User: Which surface of the anti-sigma F factor antagonist from Bacillota does this nanobody cover?

Target: MGLSLRMKRNQNVLVVRLAGELDHHTAEKVRTSIEAELDKGVSTHLVLNLADLEFMDSSGLGVILGRYKKVSQLGGKMILCSIKPSVYRLMEMSGLFKILPTYDDEERAIIACGVAS

Starting nanobody: QVQLVESGGGVVQPGRSLRLSCAASGSTSNINEMGWYRQAPGKQRELVASILVGTGYTNYADSVKGRFTISRDNSKNTMYLQMNSLKPEDTAVYYCYAVVFLGYSRPNIEFVYYWGQGTQVTVSS

Predicted complex (target, then binder):
Amino acid sequence: MGLSLRMKRNQNVLVVRLAGELDHHTAEKVRTSIEAELDKGVSTHLVLNLADLEFMDSSGLGVILGRYKKVSQLGGKMILCSIKPSVYRLMEMSGLFKILPTYDDEERAIIACGVAS
Amino acid sequence: QVQLVESGGGVVQPGRSLRLSCAASGSTSNINEMGWYRQAPGKQRELVASILVGTGYTNYADSVKGRFTISRDNSKNTMYLQMNSLKPEDTAVYYCYAVVFLGYSRPNIEFVYYWGQGTQVTVSS
Repeated sequence: MGLSLRMKRNQNVLVVRLAGELDHHTAEKVRTSIEAELDKGVSTHLVLNLADLEFMDSSGLGVILGRYKKVSQLGGKMILCSIKPSVYRLMEMSGLFKILPTYDDEERAIIACGVAS
Repeated sequence: QVQLVESGGGVVQPGRSLRLSCAASGSTSNINEMGWYRQAPGKQRELVASILVGTGYTNYADSVKGRFTISRDNSKNTMYLQMNSLKPEDTAVYYCYAVVFLGYSRPNIEFVYYWGQGTQVTVSS
């Protein structure tokens, strides 16, 4: 099954949709793809849409934390959305929600990045 | 839906040259960008060079500018990296990548990255 990763850019917000399993087999692909796009300097904020993420382990938590550090260095916001119950507990127990805001859907997450009209 | 295969890596002495190739196959008509990242032992992956398919515009890391040249064969789905005046600090695994445009859905631009498996370049005496 593995993991698929699709991106979209809405102004200066990079939205990354993850589908499948984020584990030690797939973590590097996610890390390097997001890093490459952020390094282009056109996106400041990051939204991870986890609606189709079925599984995550500690390798996945590391990717998320690493992206938070990168986005913070850029002066941007990182927001999670659409987290499934199957993944939510691991993230809650890790303490990630103390530093990462979450929303029910992607549109609200994008707005929360400050994409004002 | 795009597969990328790198070739041309190897072991060479400082001051010598190598030419890397990246062949793209599959659904290649919407490739917008191709390029190379490298990762040295214990370091993070860094951009080496990129090329925009439509315009031919190129970008280079400062550390390789003037020594490396990226190009693409217009009649083939193959990208090249000519690496001249190689130094020990160029030792790394070199990864080809491609960015595929999926569409415009106002106001969003949608795309996906594809990565090759990497080819080792070792510069040592």

Reply: It covers a strand, around the target's Arg6 to Asn10, and the neighboring helix, around Glu28 to Lys40. The binder's CDR3 runs along the strand, while framework residues meet the helix. Numbering is sequential along each chain, not an antibody scheme. All structures and binding effects here are computed estimates, not measurements. Each mutant is built on and compared with the reference, the best design so far.

User: What are the binder substitutions isoleucine 109 to aspartate, valine 112 to isoleucine and tyrosine 113 to glutamine likely to do to binding? Ile109 pairs backbones with the target's Arg9, Val112 grazes its Leu5, and Tyr113 lies against its Met7, Ser33, Ala36 and Glu37, hydrogen bonding to Glu37 and Lys40.

Reply: Likely diminish it greatly. No reliable binding arrangement emerges. Losing the ring that spans strand and helix is a plausible cause, though the substitutions can't be separated.

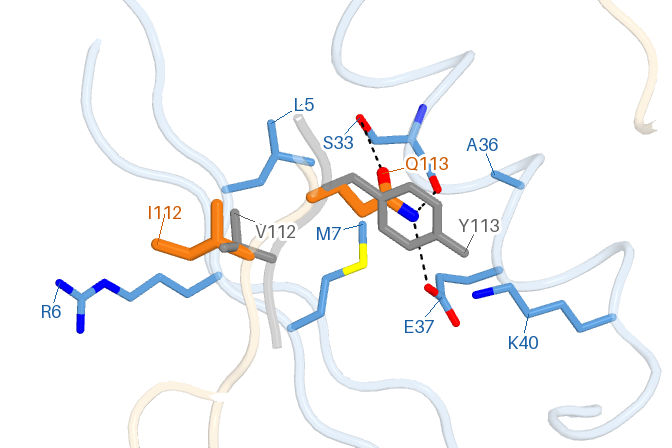
Tyrosine 113 to glutamine and valine 112 to isoleucine near the target's Leu5, Met7 and Glu37, with old side chains gray, new ones orange and target residues blue. The close-ups each come from a single predicted structure, whose polar contacts are dashed; some don't hold up in repeat predictions, and the text doesn't count them.

User: What's the effect of leucine 102 to phenylalanine, asparagine 108 to aspartate and tyrosine 113 to leucine? Leu102 brushes the target's Arg6, and Asn108 touches its Lys8 and hydrogen bonds to Asn10.

Reply: Negative, as predicted. Phe102 rests on the target's Arg6 and Asp108 forms a salt bridge with its Lys8, but Leu113 cannot make tyrosine's hydrogen bonds, which may outweigh those gains.

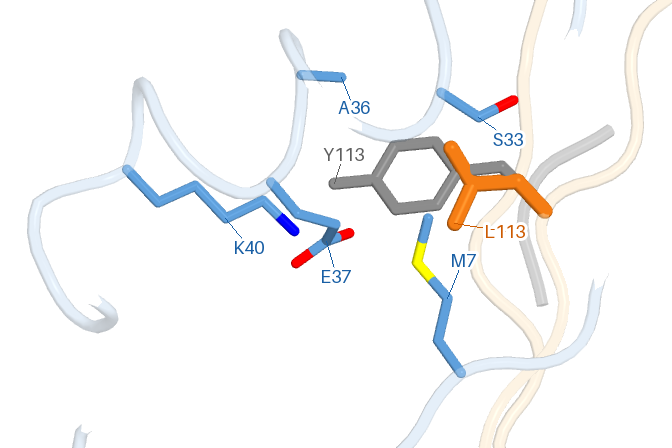
Tyrosine 113 to leucine beside the target's Met7, Ser33, Glu37 and Lys40.

User: Should I worry about leucine 102 to tryptophan with phenylalanine 111 to arginine? Phe111 pairs backbones with the target's Met7 and nestles against Met7, Lys8 and Glu37.

Reply: Yes, binding is predicted to worsen sharply, with no dependable placement. Arginine probably brings charge into a spot suited to a nonpolar ring, though tryptophan's bulk may contribute.

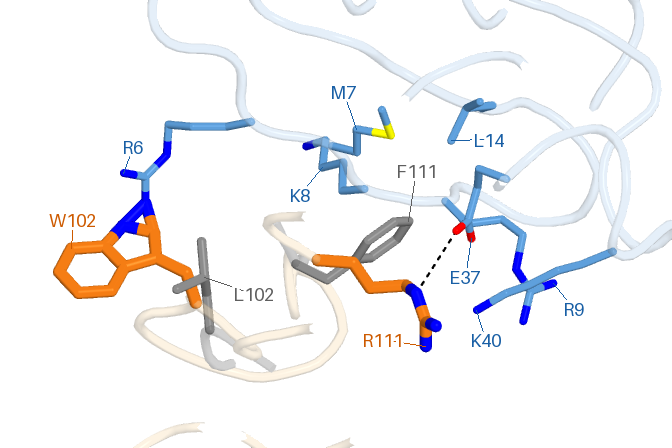
Phenylalanine 111 to arginine and leucine 102 to tryptophan near the target's Arg6, Met7 and Lys8.

User: What are leucine 102 to alanine, asparagine 108 to leucine and isoleucine 109 to leucine likely to do along that same strand?

Reply: Likely nothing much, so the reference stays. Ala102 makes a backbone hydrogen bond to the target's Arg6, Leu108 leans on its Lys8 and Asn10, and Leu109 loses the pairing with its Arg9. These positions seem tolerant, or the changes offset each other.

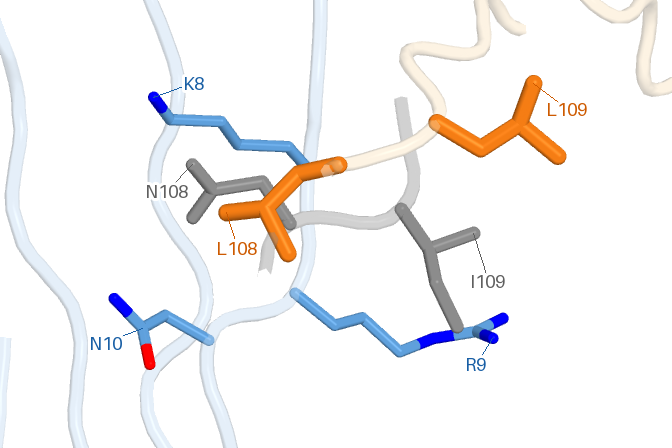
Asparagine 108 to leucine and isoleucine 109 to leucine beside the target's Lys8, Arg9 and Asn10.

User: What's the effect of glutamate 110 to lysine, phenylalanine 111 to tyrosine and tyrosine 113 to arginine? Glu110 forms a salt bridge with the target's Arg6 and touches its Lys8.

Reply: Strongly negative in the prediction, which finds no convincing complex. Lysine would face a positively charged strand, so repulsion is plausible, but both aromatic positions change too.

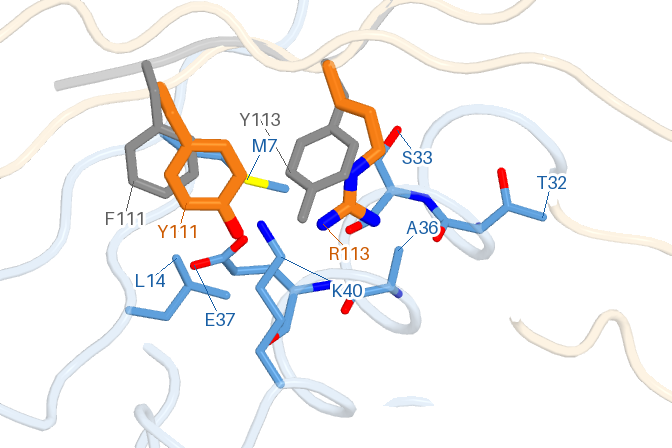
Phenylalanine 111 to tyrosine and tyrosine 113 to arginine, laid onto the reference pose near the target's Met7, Leu14 and Glu37.

User: I'm worried about phenylalanine 111 to methionine with tyrosine 113 to aspartate, since both rings touch the target's Met7. Should I be?

Reply: Yes, predicted binding falls steeply and the placement is uncertain. Methionine lacks the flat ring, and aspartate would put negative charge near the target's Glu37; either could hurt.

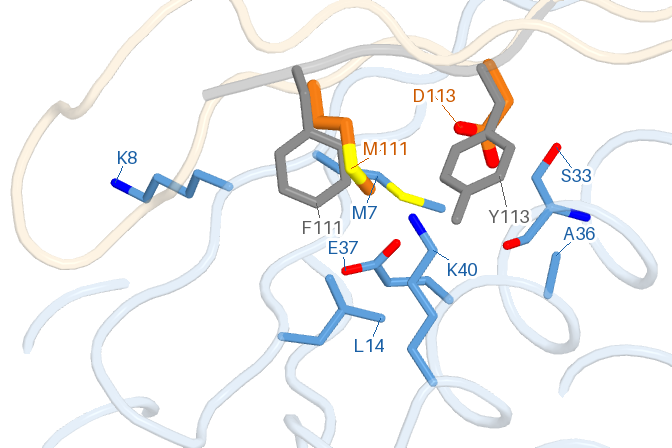
Phenylalanine 111 to methionine and tyrosine 113 to aspartate, overlaid on the reference pose by the target's Met7 and Glu37.

User: What are isoleucine 109 to threonine, phenylalanine 111 to glycine and valine 112 to histidine likely to do? All three face the target's strand.

Reply: Likely weaken binding severely, with no trustworthy pose. Glycine removes the side chain and loosens the backbone that pairs with the target's Met7, making it my main suspect.

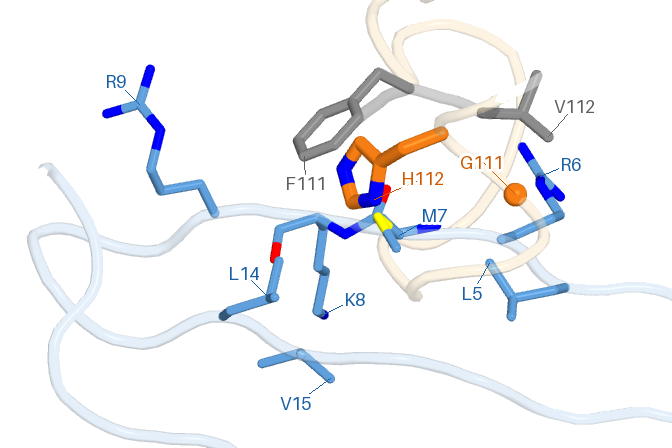
Phenylalanine 111 to glycine and valine 112 to histidine, overlaid on the reference pose along the target's Leu5 to Arg9.

User: What's the effect of phenylalanine 101 to leucine, leucine 102 to valine and valine 112 to aspartate? Phe101 has no lasting target contact, and the others touch only lightly.

Reply: Positive, as modelled, and this becomes the reference. Leu101 stays clear, Val102 settles against the target's Arg6, and Asp112 forms a salt bridge with that arginine. The binder's Glu110 also gains one with the target's Arg17. Better charge matching may explain the gain, though no substitution is isolated.

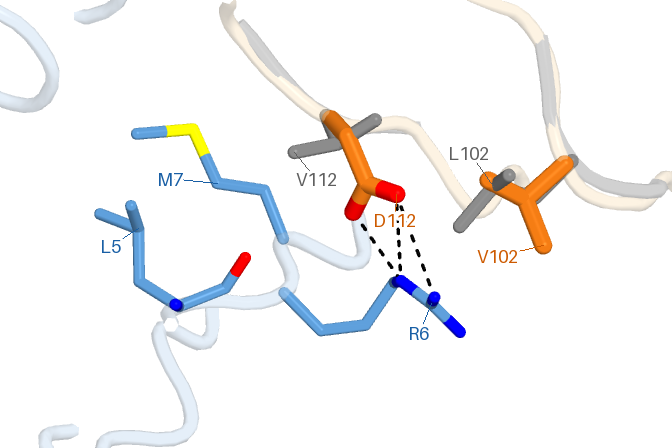
Valine 112 to aspartate and leucine 102 to valine near the target's Leu5, Arg6 and Met7.

User: Should I worry about valine 99 to serine, isoleucine 109 to tyrosine and aspartate 112 to glutamate? Val99 just reaches the target's Lys40.

Reply: Yes, binding is expected to be much worse. Ser99 loses contact, Tyr109 gives up the backbone pairing with the target's Arg9, and Glu112 touches its Leu5 and Arg6 without the salt bridge. The longer acid may fit poorly, but it doesn't change alone.

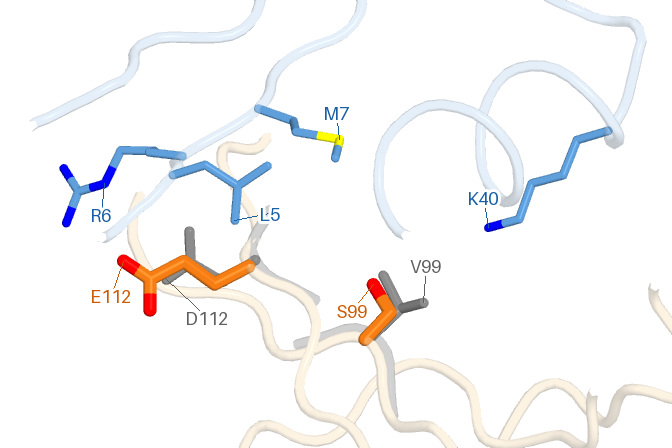
Aspartate 112 to glutamate and valine 99 to serine near the target's Leu5, Arg6 and Lys40.

User: What are glutamate 33 to leucine, phenylalanine 111 to tyrosine and tyrosine 113 to phenylalanine likely to do? The binder's Glu33, in CDR1, forms a salt bridge with the target's Lys40.

Reply: Likely diminish binding greatly; no clear pose survives. Both partners of the target's Lys40 lose their polar groups, and position 111 gains a hydroxyl, so keeping the rings apparently isn't enough.

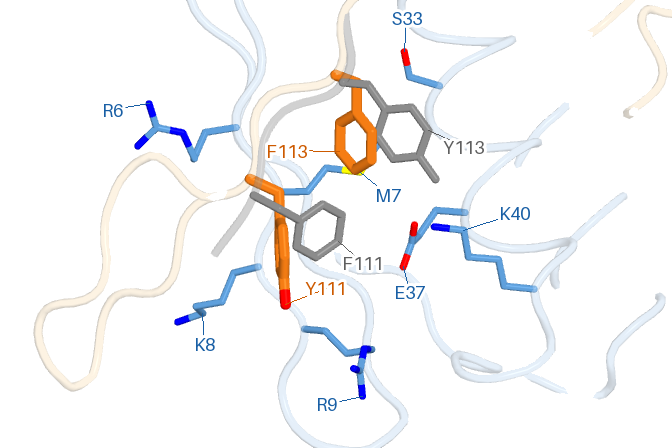
Phenylalanine 111 to tyrosine and tyrosine 113 to phenylalanine, overlaid on the reference pose near the target's Met7, Glu37 and Lys40.

User: What's the effect of asparagine 32 to aspartate, threonine 55 to serine and isoleucine 109 to glutamine? Only Ile109 has a steady contact, with the backbone of the target's Arg9.

Reply: Positive in the prediction, so all three carry forward. Asp32 and Ser55 stay off the target, and Gln109 only skims the strand. The binder's Tyr37 gains a hydrogen bond to the target's Asp39, and Phe111 reaches its Arg9, while Asn108 loses the bond to its Asn10. The binder may sit slightly differently, but the contacts don't settle the cause.

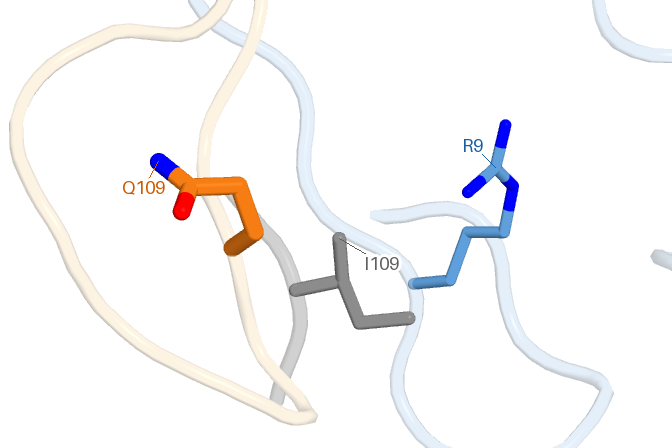
Isoleucine 109 to glutamine beside the target's Arg9.

User: Could asparagine 108 to isoleucine, glutamate 110 to aspartate and tyrosine 113 to aspartate wreck binding? Asn108 now just brushes the strand, Glu110 pairs with the target's Arg17, and Tyr113 adds a backbone hydrogen bond to its Lys29.

Reply: Yes, predicted binding drops heavily, without a credible pose. The shorter Asp110 may not reach its partner, and Asp113 again replaces a well-connected ring.

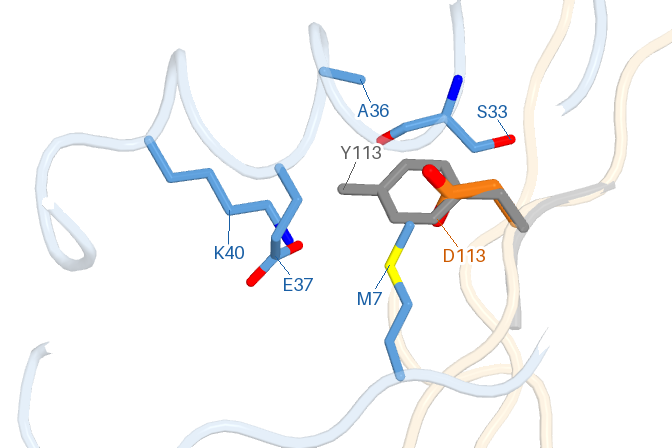
Tyrosine 113 to aspartate, overlaid on the reference pose by the target's Met7, Glu37 and Lys40.

User: What's valine 102 to tryptophan with tyrosine 113 to glutamine likely to do? Val102 rests on the target's Arg6.

Reply: Likely reduce binding a lot. Trp102 keeps that contact, but Gln113 holds only the target's Met7 and Ser33. The binder's Tyr37 and Arg45 also lose their bonds to the target's Asp39 and Glu28, suggesting that the tyrosine helps seat the framework on the helix.

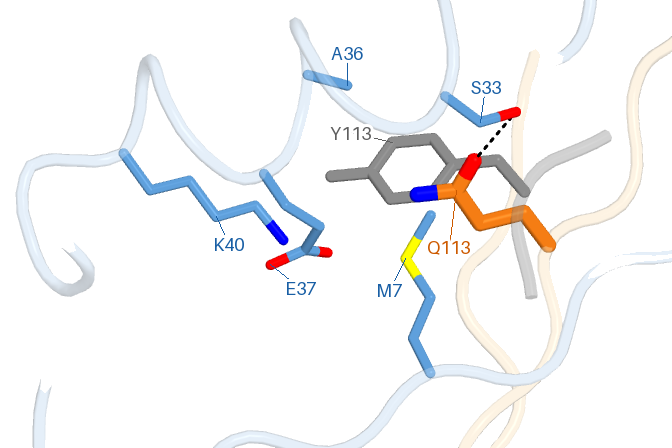
Tyrosine 113 to glutamine beside the target's Met7, Ser33 and Glu37.

User: What's the effect of glycine 54 to arginine, in CDR2, with arginine 106 to proline, in CDR3? Neither consistently touches the target.

Reply: Positive, by prediction, giving a new reference. Neither new residue makes steady contact, so the interface offers no explanation. Proline might stiffen the loop, or removing a positive charge might suit the basic strand.

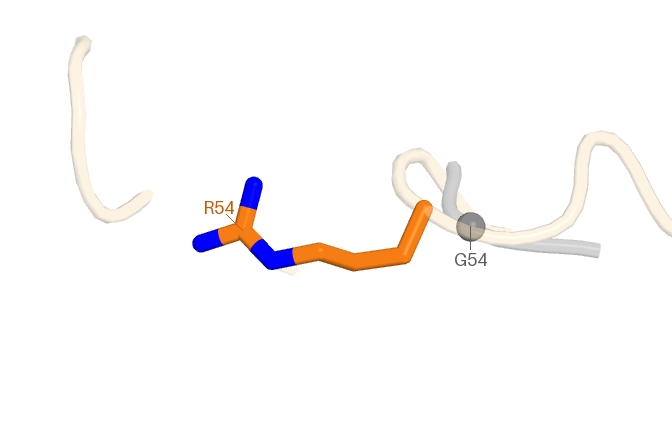
Glycine 54 to arginine, with no target residue close enough to draw.

User: Should I worry about serine 105 to aspartate, glutamine 109 to glutamate and tyrosine 113 to leucine? Ser105 grazes the target's Lys8 and Arg17, and Gln109 its Met7 and Lys8.

Reply: Yes, modelled binding is far worse. Asp105 loses contact, while Glu109 gains backbone pairing and a salt bridge with the target's Arg9. Leu113 retains only the target's Ser33, and the framework bonds to its Glu28 and Asp39 vanish. Gains on the strand apparently can't offset losses on the helix.

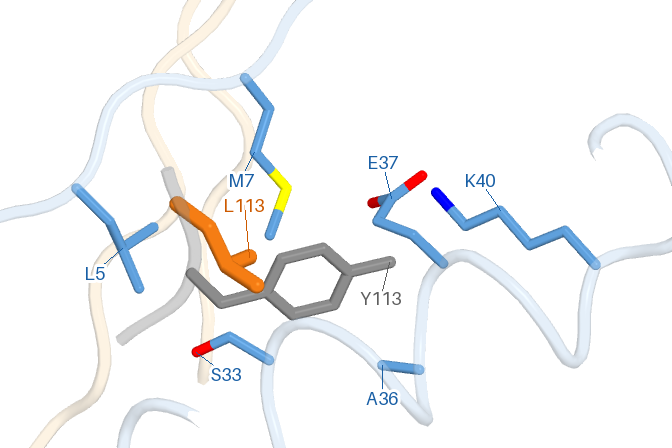
Tyrosine 113 to leucine near the target's Met7, Ser33 and Glu37.

User: What are serine 105 to threonine, glutamine 109 back to isoleucine and tyrosine 114 to methionine likely to do? Tyr114 has no stable target contact.

Reply: Likely diminish binding greatly. Thr105 and Met114 stay off the target. Ile109 restores pairing with the target's Arg9, yet the same framework bonds disappear. Perhaps Tyr114 supports the loop's shape, or the loop shifts at the helix contacts' expense.

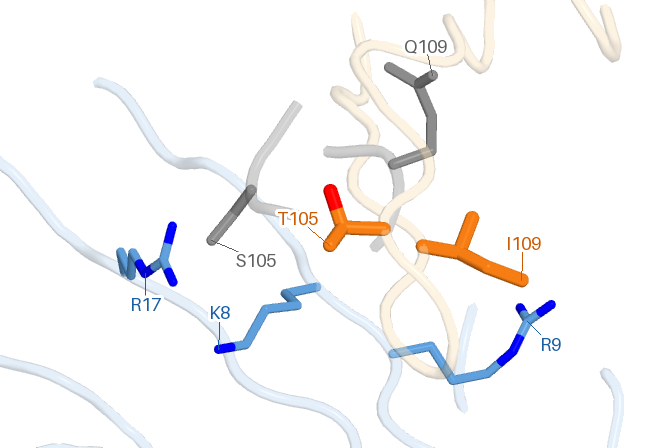
Glutamine 109 to isoleucine and serine 105 to threonine near the target's Lys8, Arg9 and Arg17.

User: What's the effect of glycine 103 to alanine with tyrosine 113 to serine? Gly103 lightly touches the target's Arg6.

Reply: Strongly negative, as computed. Ala103 loses contact, and Ser113 only skims the target's Leu5, Met7 and Ser33. Those framework bonds go again, and the binder's Glu33 ends up near the target's like-charged Glu37. Serine is probably too small to hold the binder in register.

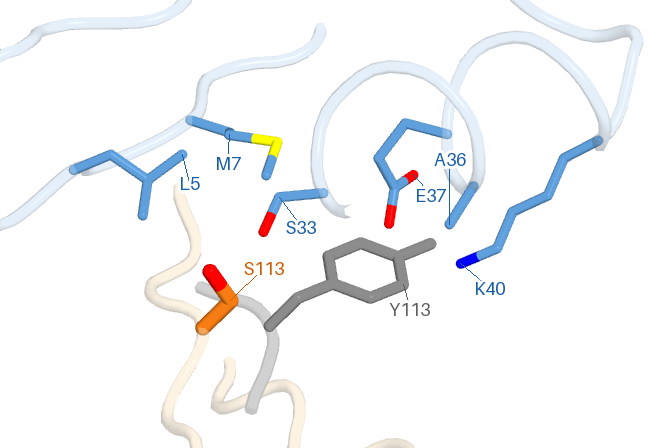
Tyrosine 113 to serine near the target's Leu5, Met7 and Ser33.

User: Which design comes out best?

Reply: The reference carrying Asp32, Arg54, Ser55, Leu101, Val102, Pro106, Gln109 and Asp112. It is predicted to bind far better than the start, with a confidently modelled interface.

Its sequence: QVQLVESGGGVVQPGRSLRLSCAASGSTSNIDEMGWYRQAPGKQRELVASILVRSGYTNYADSVKGRFTISRDNSKNTMYLQMNSLKPEDTAVYYCYAVVLVGYSPPNQEFDYYWGQGTQVTVSS

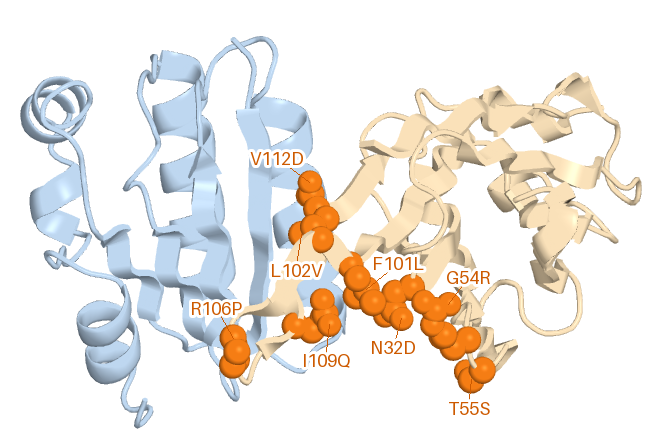
The final complex, with the target pale blue, the binder pale orange and side chains that differ from the start as orange spheres.

User: So what does this target want from a binder?

Reply: The predictions favor an aromatic core: the binder's Phe111, pairing backbones with the target's Met7, and Tyr113, spanning strand and helix while hydrogen bonding to the target's Glu37 and Lys40. Every mutant replacing either fares worse, though always alongside other substitutions.

Around that core they favor acids facing the target's basic residues: Glu110 against Arg6 and Arg17, Asp112 against Lys29 in the final design, and Glu33 against Lys40. Valine suits binder position 102, beside the target's Arg6, while 108 and 109 seem more forgiving. On the helix, the binder's Tyr37 bonds to the target's Asp39, Arg45 pairs with its Glu28, and Trp115 covers its Thr32 and Ala36.

They disfavor shrinking or charging the aromatic core, putting positive charge at 110, and gaining strand contacts at the cost of the framework's hold on the helix.